# Antibody recognition of a cupin barrel

The target is a cupin superfamily barrel domain protein from Negativicutes.

Target sequence: MSVFPEIIRHIPQRDYGIEGLTVRVDHTSTGTVYFVSAEKEVHFPEHAHAEQWTIVVSGKCLLTMDGATRTYQQGDTYVIPGNKKHQITLCAGYAEVDYVDDPCDGEA

Starting antibody Fv, numbered sequentially along each chain: VH: EVTLKESGPALVKPTQTLTLTCTFSGFSLSKKYVALGWIRQPPGKALEWLANIESDILKSYNPSLKNRLTISKDTSKNQVVLTMTNMDPVDTATYYCARIYKFNLDVWGQGTMVTVSS VL: DIQMTQSPSSLSASVGDRVTITCLASEDIYNFLAWYQQKPGKAPKLLIYAADNLESGVPSRFSGSGSGTDYTLTISSLQPEDFATYYCQQYQQSPYTFGGGTKVEIK

The two are predicted to dock like this:
Amino acid sequence: MSVFPEIIRHIPQRDYGIEGLTVRVDHTSTGTVYFVSAEKEVHFPEHAHAEQWTIVVSGKCLLTMDGATRTYQQGDTYVIPGNKKHQITLCAGYAEVDYVDDPCDGEA
Amino acid sequence: EVTLKESGPALVKPTQTLTLTCTFSGFSLSKKYVALGWIRQPPGKALEWLANIESDILKSYNPSLKNRLTISKDTSKNQVVLTMTNMDPVDTATYYCARIYKFNLDVWGQGTMVTVSS
Amino acid sequence: DIQMTQSPSSLSASVGDRVTITCLASEDIYNFLAWYQQKPGKAPKLLIYAADNLESGVPSRFSGSGSGTDYTLTISSLQPEDFATYYCQQYQQSPYTFGGGTKVEIK
């Protein structure tokens, strides 16, 4: 079941091999947009990547960064600074939209 | 210049585990729009997707083979390793690694032929 | 799983001919389809992505079209270097399945 409308459900899925997780990805010249939903609880271990802005569409997540865990829920936004190590747990029924400063133009 | 090269044994006996290494240069797996995939092709037959890896935690496997496949990366060596357990003669194929740019396999290695025979 | 049915399995044509290869998906793939060319003894090469976008460096005689479940690769004027096997691949969802291939032979 998806909280995203049909125009988003067309976008190709990136399969990460995680049961209950659906990720749709739009790579653009200015950055990458992710549409993420989780039917089940999903745990991502500590990792880092380019700067990310997120808005929570439904449900809640637990973000651990700089030794602190914070809960974000529907309507909340947050920023993960570039190359900042973080860990996140997506609770069942979660959805978010991410914008990552990882433009695809100019790659070799 | 983007390059990829597969390495591993040319001959594997049934039931053994195959380990293949893809050594790449000219790009980094640190970007979310770049990943690396493994594809195989039995002699005279069609291509079959095996596995993709973007990061140590973001990887996927063809469901028909998922219990036999493990993919990992070693960023210090610009290498990705694929292991496939319980090899069988039907797994005889040329194995390719390729760069995934966004969603497409835009640069391929030359391939390595693996024969599974007693 | 999304099945990709490619036709014909082989064809023979003369230099200069217009060649058409089709790929049928078992369900809508929303134009998330790529075409690959594979010459004997070589790795595949990406020709077209997103159904109709030509990859950089690919000759303009290659084109893609289609929507929904029906997709077509066209070579407008076949050249000697185009003899190869052509594969479609859907990337709408995992598993990322390939068509069975079409072998194009030059007379």

All structures and outcomes described here are computed predictions, untested by experiment.

## CDR-L3 and CDR-H1

The first trial is light-chain Q92I in CDR-L3, where the glutamine's backbone hydrogen-bonds to the backbone of target Q13. The variant scores level with the starting design, which remains the parent sequence. Isoleucine keeps the bond, as expected of a contact that does not involve the side chain.

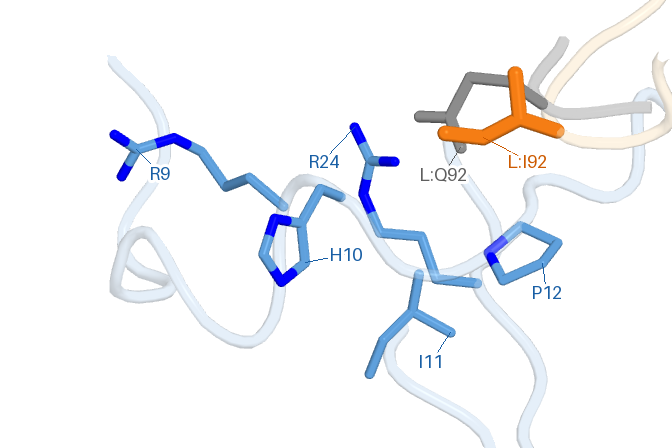
Light-chain Q92I, with the old side chain in gray, the new one in orange, and target R9, H10, I11, P12 and R24 in blue. Only one of the repeated predictions is pictured each time, with dashes for its possible hydrogen bonds; the discussion ignores those that don't recur across predictions.

Trial 2 makes heavy-chain K32S in CDR-H1. The lysine rests against target Y34, H49 and D102, with a backbone hydrogen bond to D102. Predicted binding is stronger, and the mutation enters the parent sequence. Serine keeps that bond, adds a backbone bond to target R14, and also hydrogen-bonds to target Y34 and D102. A short hydroxyl side chain probably fits among these polar groups better than a long, flexible lysine.

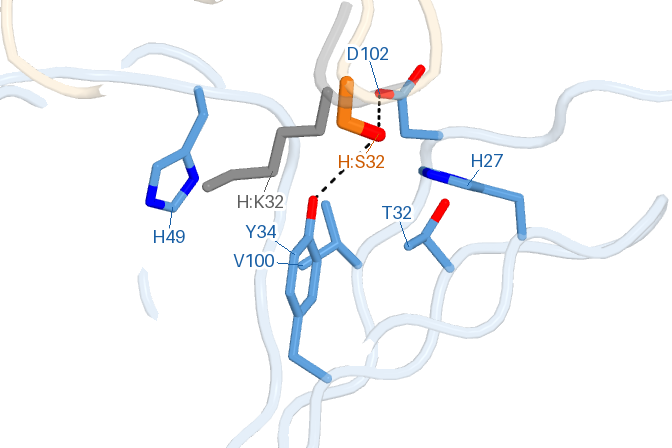
Heavy-chain K32S among target H27, T32, Y34, H49 and D102.

## Around CDR-H2

Trial 3 combines heavy-chain I57Y/Y101F. I57 in CDR-H2 lies against target P45 and H47, while Y101 in CDR-H3 hydrogen-bonds to the backbone of target C104. The pair scores about the same as the parent sequence and is set aside. The new tyrosine adds contact with target F44 and a bond to H47, and the phenylalanine touches target C104 without bonding. Heavy-chain E54 and S60 lose their interactions with target Y16, so gains and losses may cancel.

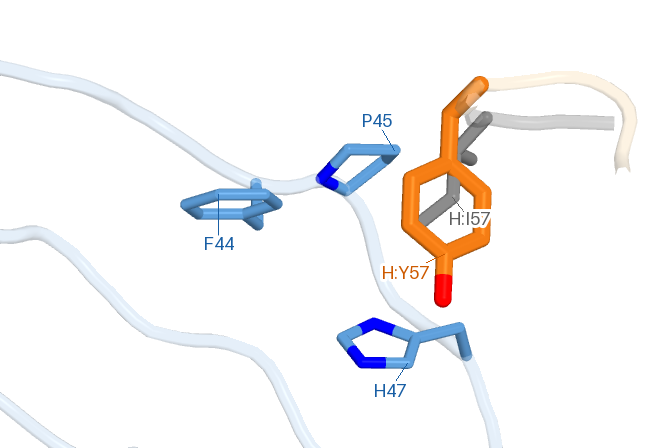
Heavy-chain I57Y beside target F44, P45 and H47.

In trial 4, heavy-chain K59R/S60F replaces a lysine that grazes target Y16 and G17, and a serine that touches target D15 and Y16 and bonds to the D15 backbone. The variant scores far below the parent sequence, and its position on the target is uncertain. Phenylalanine lacks the serine's hydroxyl and may crowd the target loop, but the arginine could also contribute.

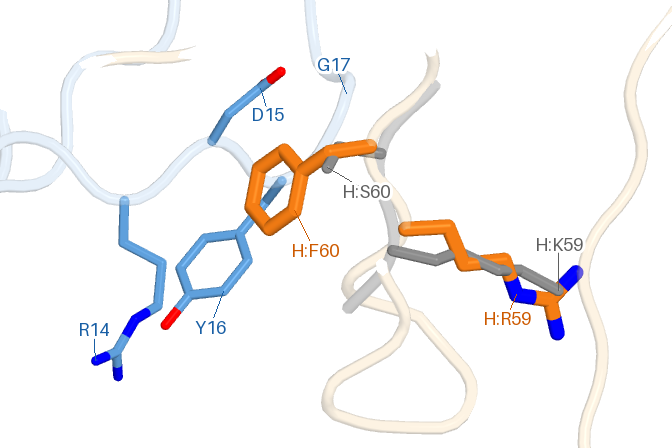
Heavy-chain K59R/S60F laid onto the parent's pose, near target R14, D15, Y16 and G17.

Trial 5 pairs heavy-chain E54H with light-chain Q92T. The glutamate forms a salt bridge with target R14 and a hydrogen bond with Y16; the glutamine has its backbone bond to target Q13. Predicted binding is far weaker, with no reliable model of the complex. Removing the negative charge opposite target R14 is a plausible cause, although neither mutation is tested alone.

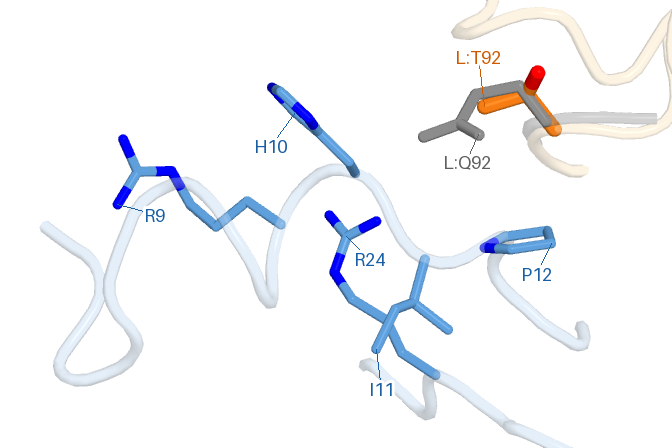
Light-chain Q92T laid onto the parent's pose, near target R9, H10, P12 and R24.

Heavy-chain L58Y, in trial 6, enlarges a residue that leans on target Y16. Predicted binding is essentially unchanged, and leucine stays. Tyrosine keeps the contact and also reaches target F44, so a broader aromatic contact need not bring an advantage.

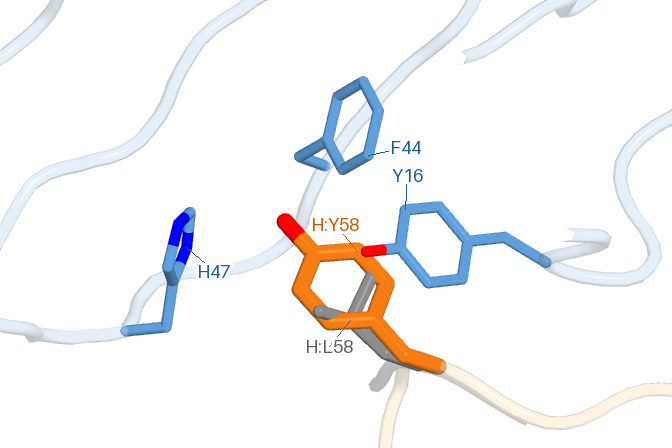
Heavy-chain L58Y with target Y16, F44 and H47.

## CDR-H1 and the CDR3 loops

Trial 7 makes heavy-chain S32W, replacing the serine that hydrogen-bonds to target R14, Y34 and D102. It scores far below the parent sequence, and the antibody cannot be placed with confidence. Since serine also outperforms lysine here, the site probably has little room for bulk.

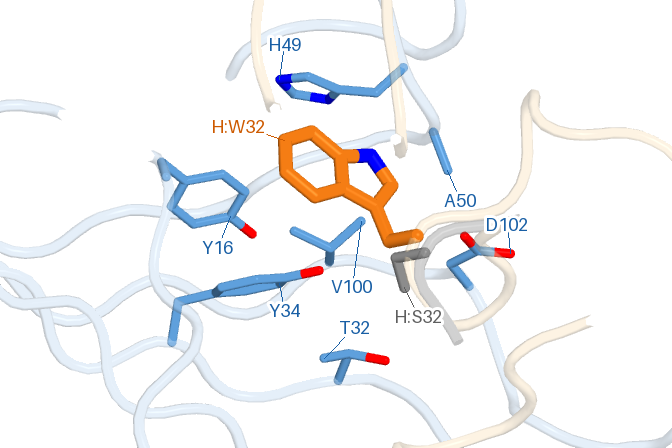
Heavy-chain S32W among target Y16, T32, Y34, H49 and D102.

Trial 8 is light-chain Y91V, at a CDR-L3 residue that only brushes target P12. Predicted binding is weaker, so tyrosine is retained. Valine makes the same marginal contact, which leaves the loss unexplained. The aromatic ring may support the antibody's own loops.

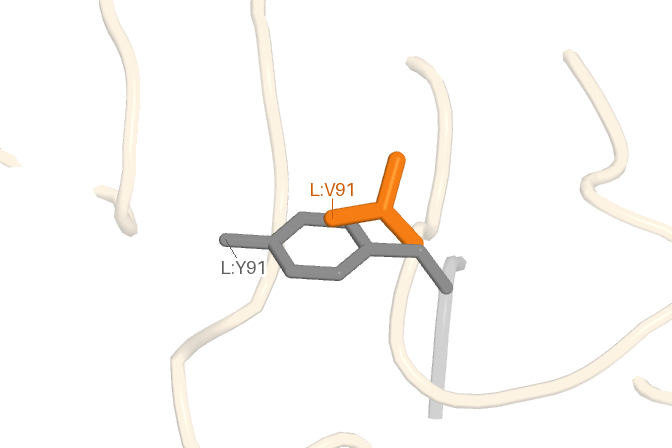
Light-chain Y91V, with no target residue near enough to draw.

In trial 9, heavy-chain K102W changes a CDR-H3 lysine that lies along target H27 and C104 and makes a backbone hydrogen bond to R14. The variant scores far below the parent sequence. The antibody adopts a different pose, with tryptophan touching target Y16 and Y34 and bonding to Y16. The broad ring may not fit where the slender lysine does.

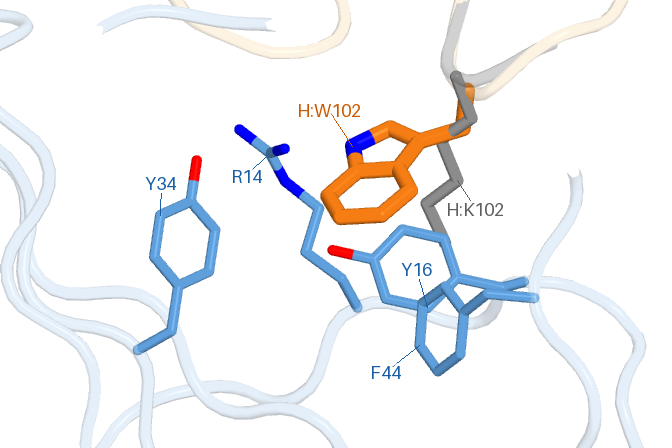
Heavy-chain K102W with the parent laid onto the new pose, near target R14, Y16, Y34 and F44.

## The light-chain loops and CDR-H2

Trial 10 makes light-chain Q93I, where glutamine touches and hydrogen-bonds to target Q13. The variant scores on a par with the parent sequence and is not carried forward. Isoleucine keeps the contact without the bond, suggesting that this bond adds little, perhaps because water competes for it.

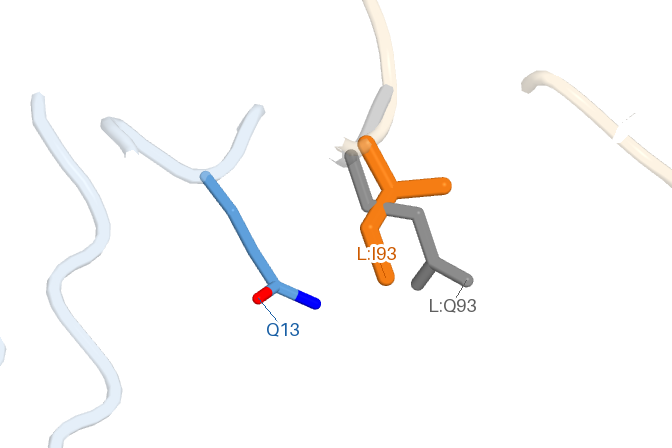
Light-chain Q93I beside target Q13.

Light-chain F32Y, in trial 11, adds a hydroxyl to a CDR-L1 ring that sits against target P12. It scores above the parent sequence and is kept. The ring stays on the proline, while light-chain Q92 gains a hydrogen bond to the backbone of target H10 and heavy-chain S60 loses contact with target Y16. The benefit may be indirect, through better placement of a neighboring residue.

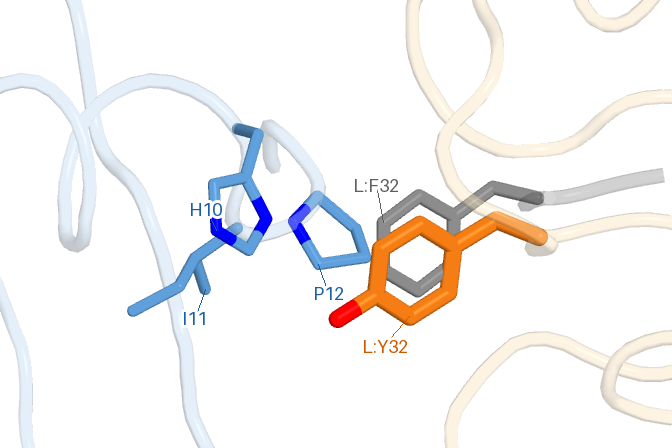
Light-chain F32Y with target H10, I11 and P12.

Trial 12 repeats heavy-chain L58Y in the updated parent sequence, where leucine still contacts target Y16. Predicted binding hardly changes, and leucine again stays. This time tyrosine bonds to target H47 as well as touching Y16 and F44. The cost of stripping water from the polar groups may offset the new bond.

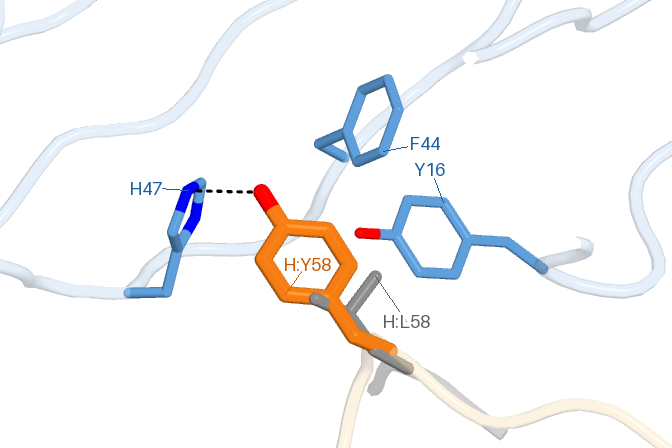
Heavy-chain L58Y near target Y16, F44 and H47.

Trial 13 is light-chain P95S, at a CDR-L3 proline with no persistent target contact. Predicted binding is stronger, and the variant becomes the parent sequence. Serine makes no lasting contact either, but adjacent light-chain S94 trades contact and a hydrogen bond with target D15 for a backbone bond to Q13. Heavy-chain E54 and I57 gain contacts with target Y16 and F44 respectively, while heavy-chain S32 loses its bond to target Y34. Removing proline's constraint probably lets the loop settle more favorably.

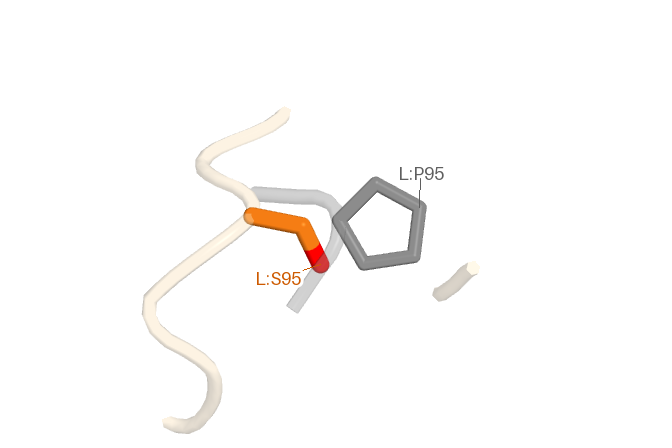
Light-chain P95S, with no target residue close enough to show.

## CDR-H3 and CDR-L3

Trial 14 joins heavy-chain K102L with light-chain Q92T. The lysine contacts target H27 and C104, and the glutamine bonds to the target backbone at H10 and Q13. The pair scores far below the parent sequence. The pose changes, placing leucine against target R14 and Y16 and giving threonine a backbone bond to target E46. Each position has been changed in another poorly scoring variant, so either mutation could be responsible.

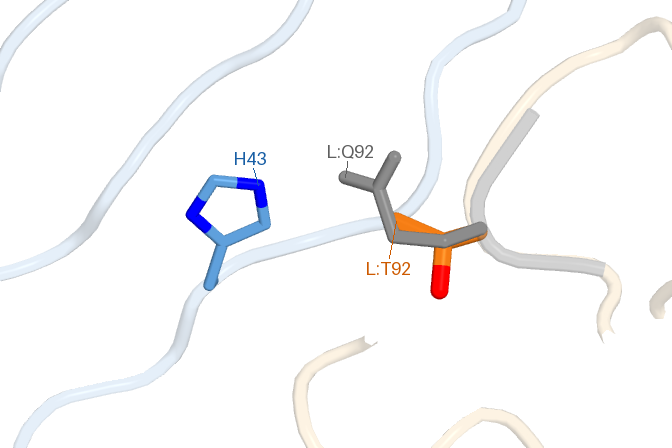
Light-chain Q92T with the parent laid onto the new pose, near target H43.

In trial 15, light-chain S94R replaces a serine that touches target R14 and bonds to the target backbone at Q13 and D15. Predicted binding is far weaker. Arginine meets target D15 but forms no salt bridge, and the serine's bonds disappear. CDR-L1 gains contacts with target E6, H10 and I11, while heavy-chain K31 and I57 lose contact with target D102 and F44 respectively. The long side chain probably prevents the backbones from approaching closely.

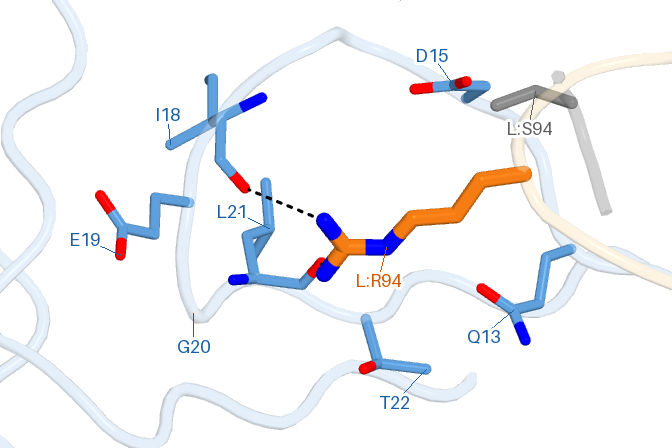
Light-chain S94R with the parent laid onto the new pose, near target Q13, D15 and I18 through T22.

Trial 16 makes light-chain Q92Y/Q93I. Q92 bonds to the target backbone at H10 and Q13, whereas Q93 now only skims target Q13 and R14. The variant scores above the parent sequence, and both mutations are kept. Tyrosine preserves the backbone bond to target Q13, covers H10 and P12, and hydrogen-bonds to R24 and the R9 backbone. Isoleucine makes little contact, and heavy-chain E54 gains packing against target R14. Tyrosine is the likelier contributor, given its contacts and the earlier neutral result for Q93I, but it is not tested alone.

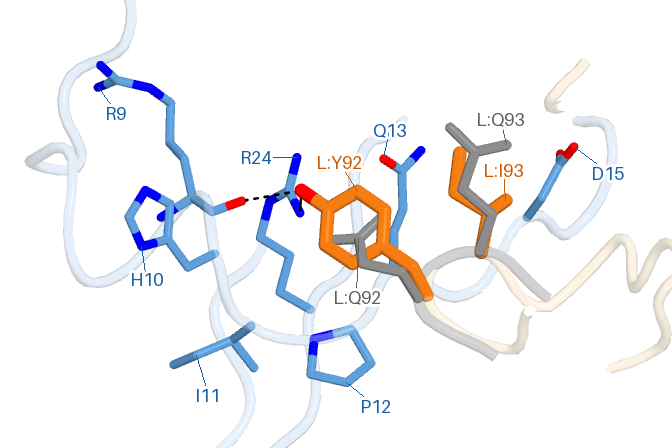
Light-chain Q92Y/Q93I with target R9 through Q13, D15 and R24.

Trial 17 is heavy-chain F103L, at a CDR-H3 ring nestled among target P12, R14, V25 and H27. Predicted binding is about the same, and phenylalanine stays. Leucine touches only target P12 and H27, and heavy-chain E54 and K102 lose packing against target R14 and H27 respectively. The contacts do not explain this tolerance, though a smaller hydrophobic group may simply suffice.

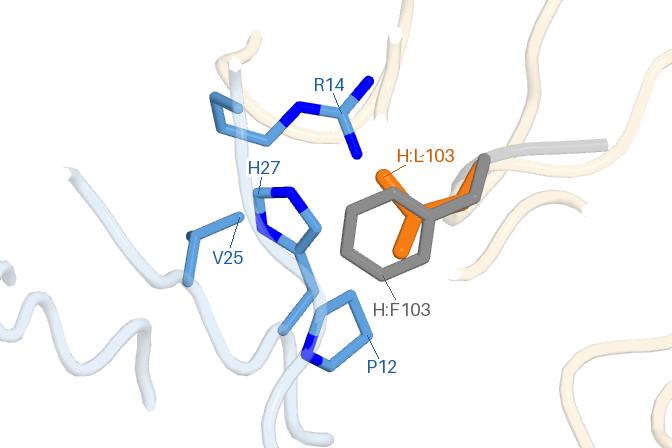
Heavy-chain F103L among target P12, R14, V25 and H27.

## The whole interface

The best design comes from trial 16 and scores far above the start, with a confidently modelled interface. It carries heavy-chain K32S and light-chain F32Y/Q92Y/Q93I/P95S.

Final sequence: VH: EVTLKESGPALVKPTQTLTLTCTFSGFSLSKSYVALGWIRQPPGKALEWLANIESDILKSYNPSLKNRLTISKDTSKNQVVLTMTNMDPVDTATYYCARIYKFNLDVWGQGTMVTVSS VL: DIQMTQSPSSLSASVGDRVTITCLASEDIYNYLAWYQQKPGKAPKLLIYAADNLESGVPSRFSGSGSGTDYTLTISSLQPEDFATYYCQQYYISSYTFGGGTKVEIK

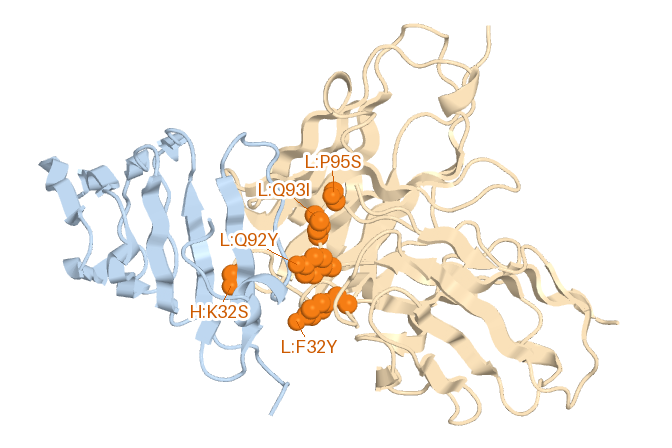
The final complex, with the target in pale blue, the antibody in pale orange, and side chains that differ from the start as orange spheres.

On the light chain, the predictions favor loops that follow the target closely from R9 to D15. Tyrosines at light-chain 32 and 92 offer rings to target P12, and the latter also bonds to target R9 and R24. Small serines suit light-chain 94, which bonds to the target backbone, and 95, which probably shapes the loop. Light-chain 91 prefers tyrosine to valine despite its slight contact.

On the heavy chain, the predictions favor a small polar residue at 32, bonding to target T32 and D102. They also support keeping heavy-chain E54 opposite target R14, S60 beside the target D15 backbone, and K102 along target H27 and C104, although the evidence for E54 and S60 comes from paired mutations. Heavy-chain Y33 contacts target H27 and D102 through D105 but is never varied. Heavy-chain 103 accepts phenylalanine or leucine, and tyrosine at 57 or 58 brings no evident gain.

The predictions chiefly warn against bulk where the fit appears close: tryptophan at heavy-chain 32 or 102, arginine at light-chain 94, and possibly phenylalanine at heavy-chain 60.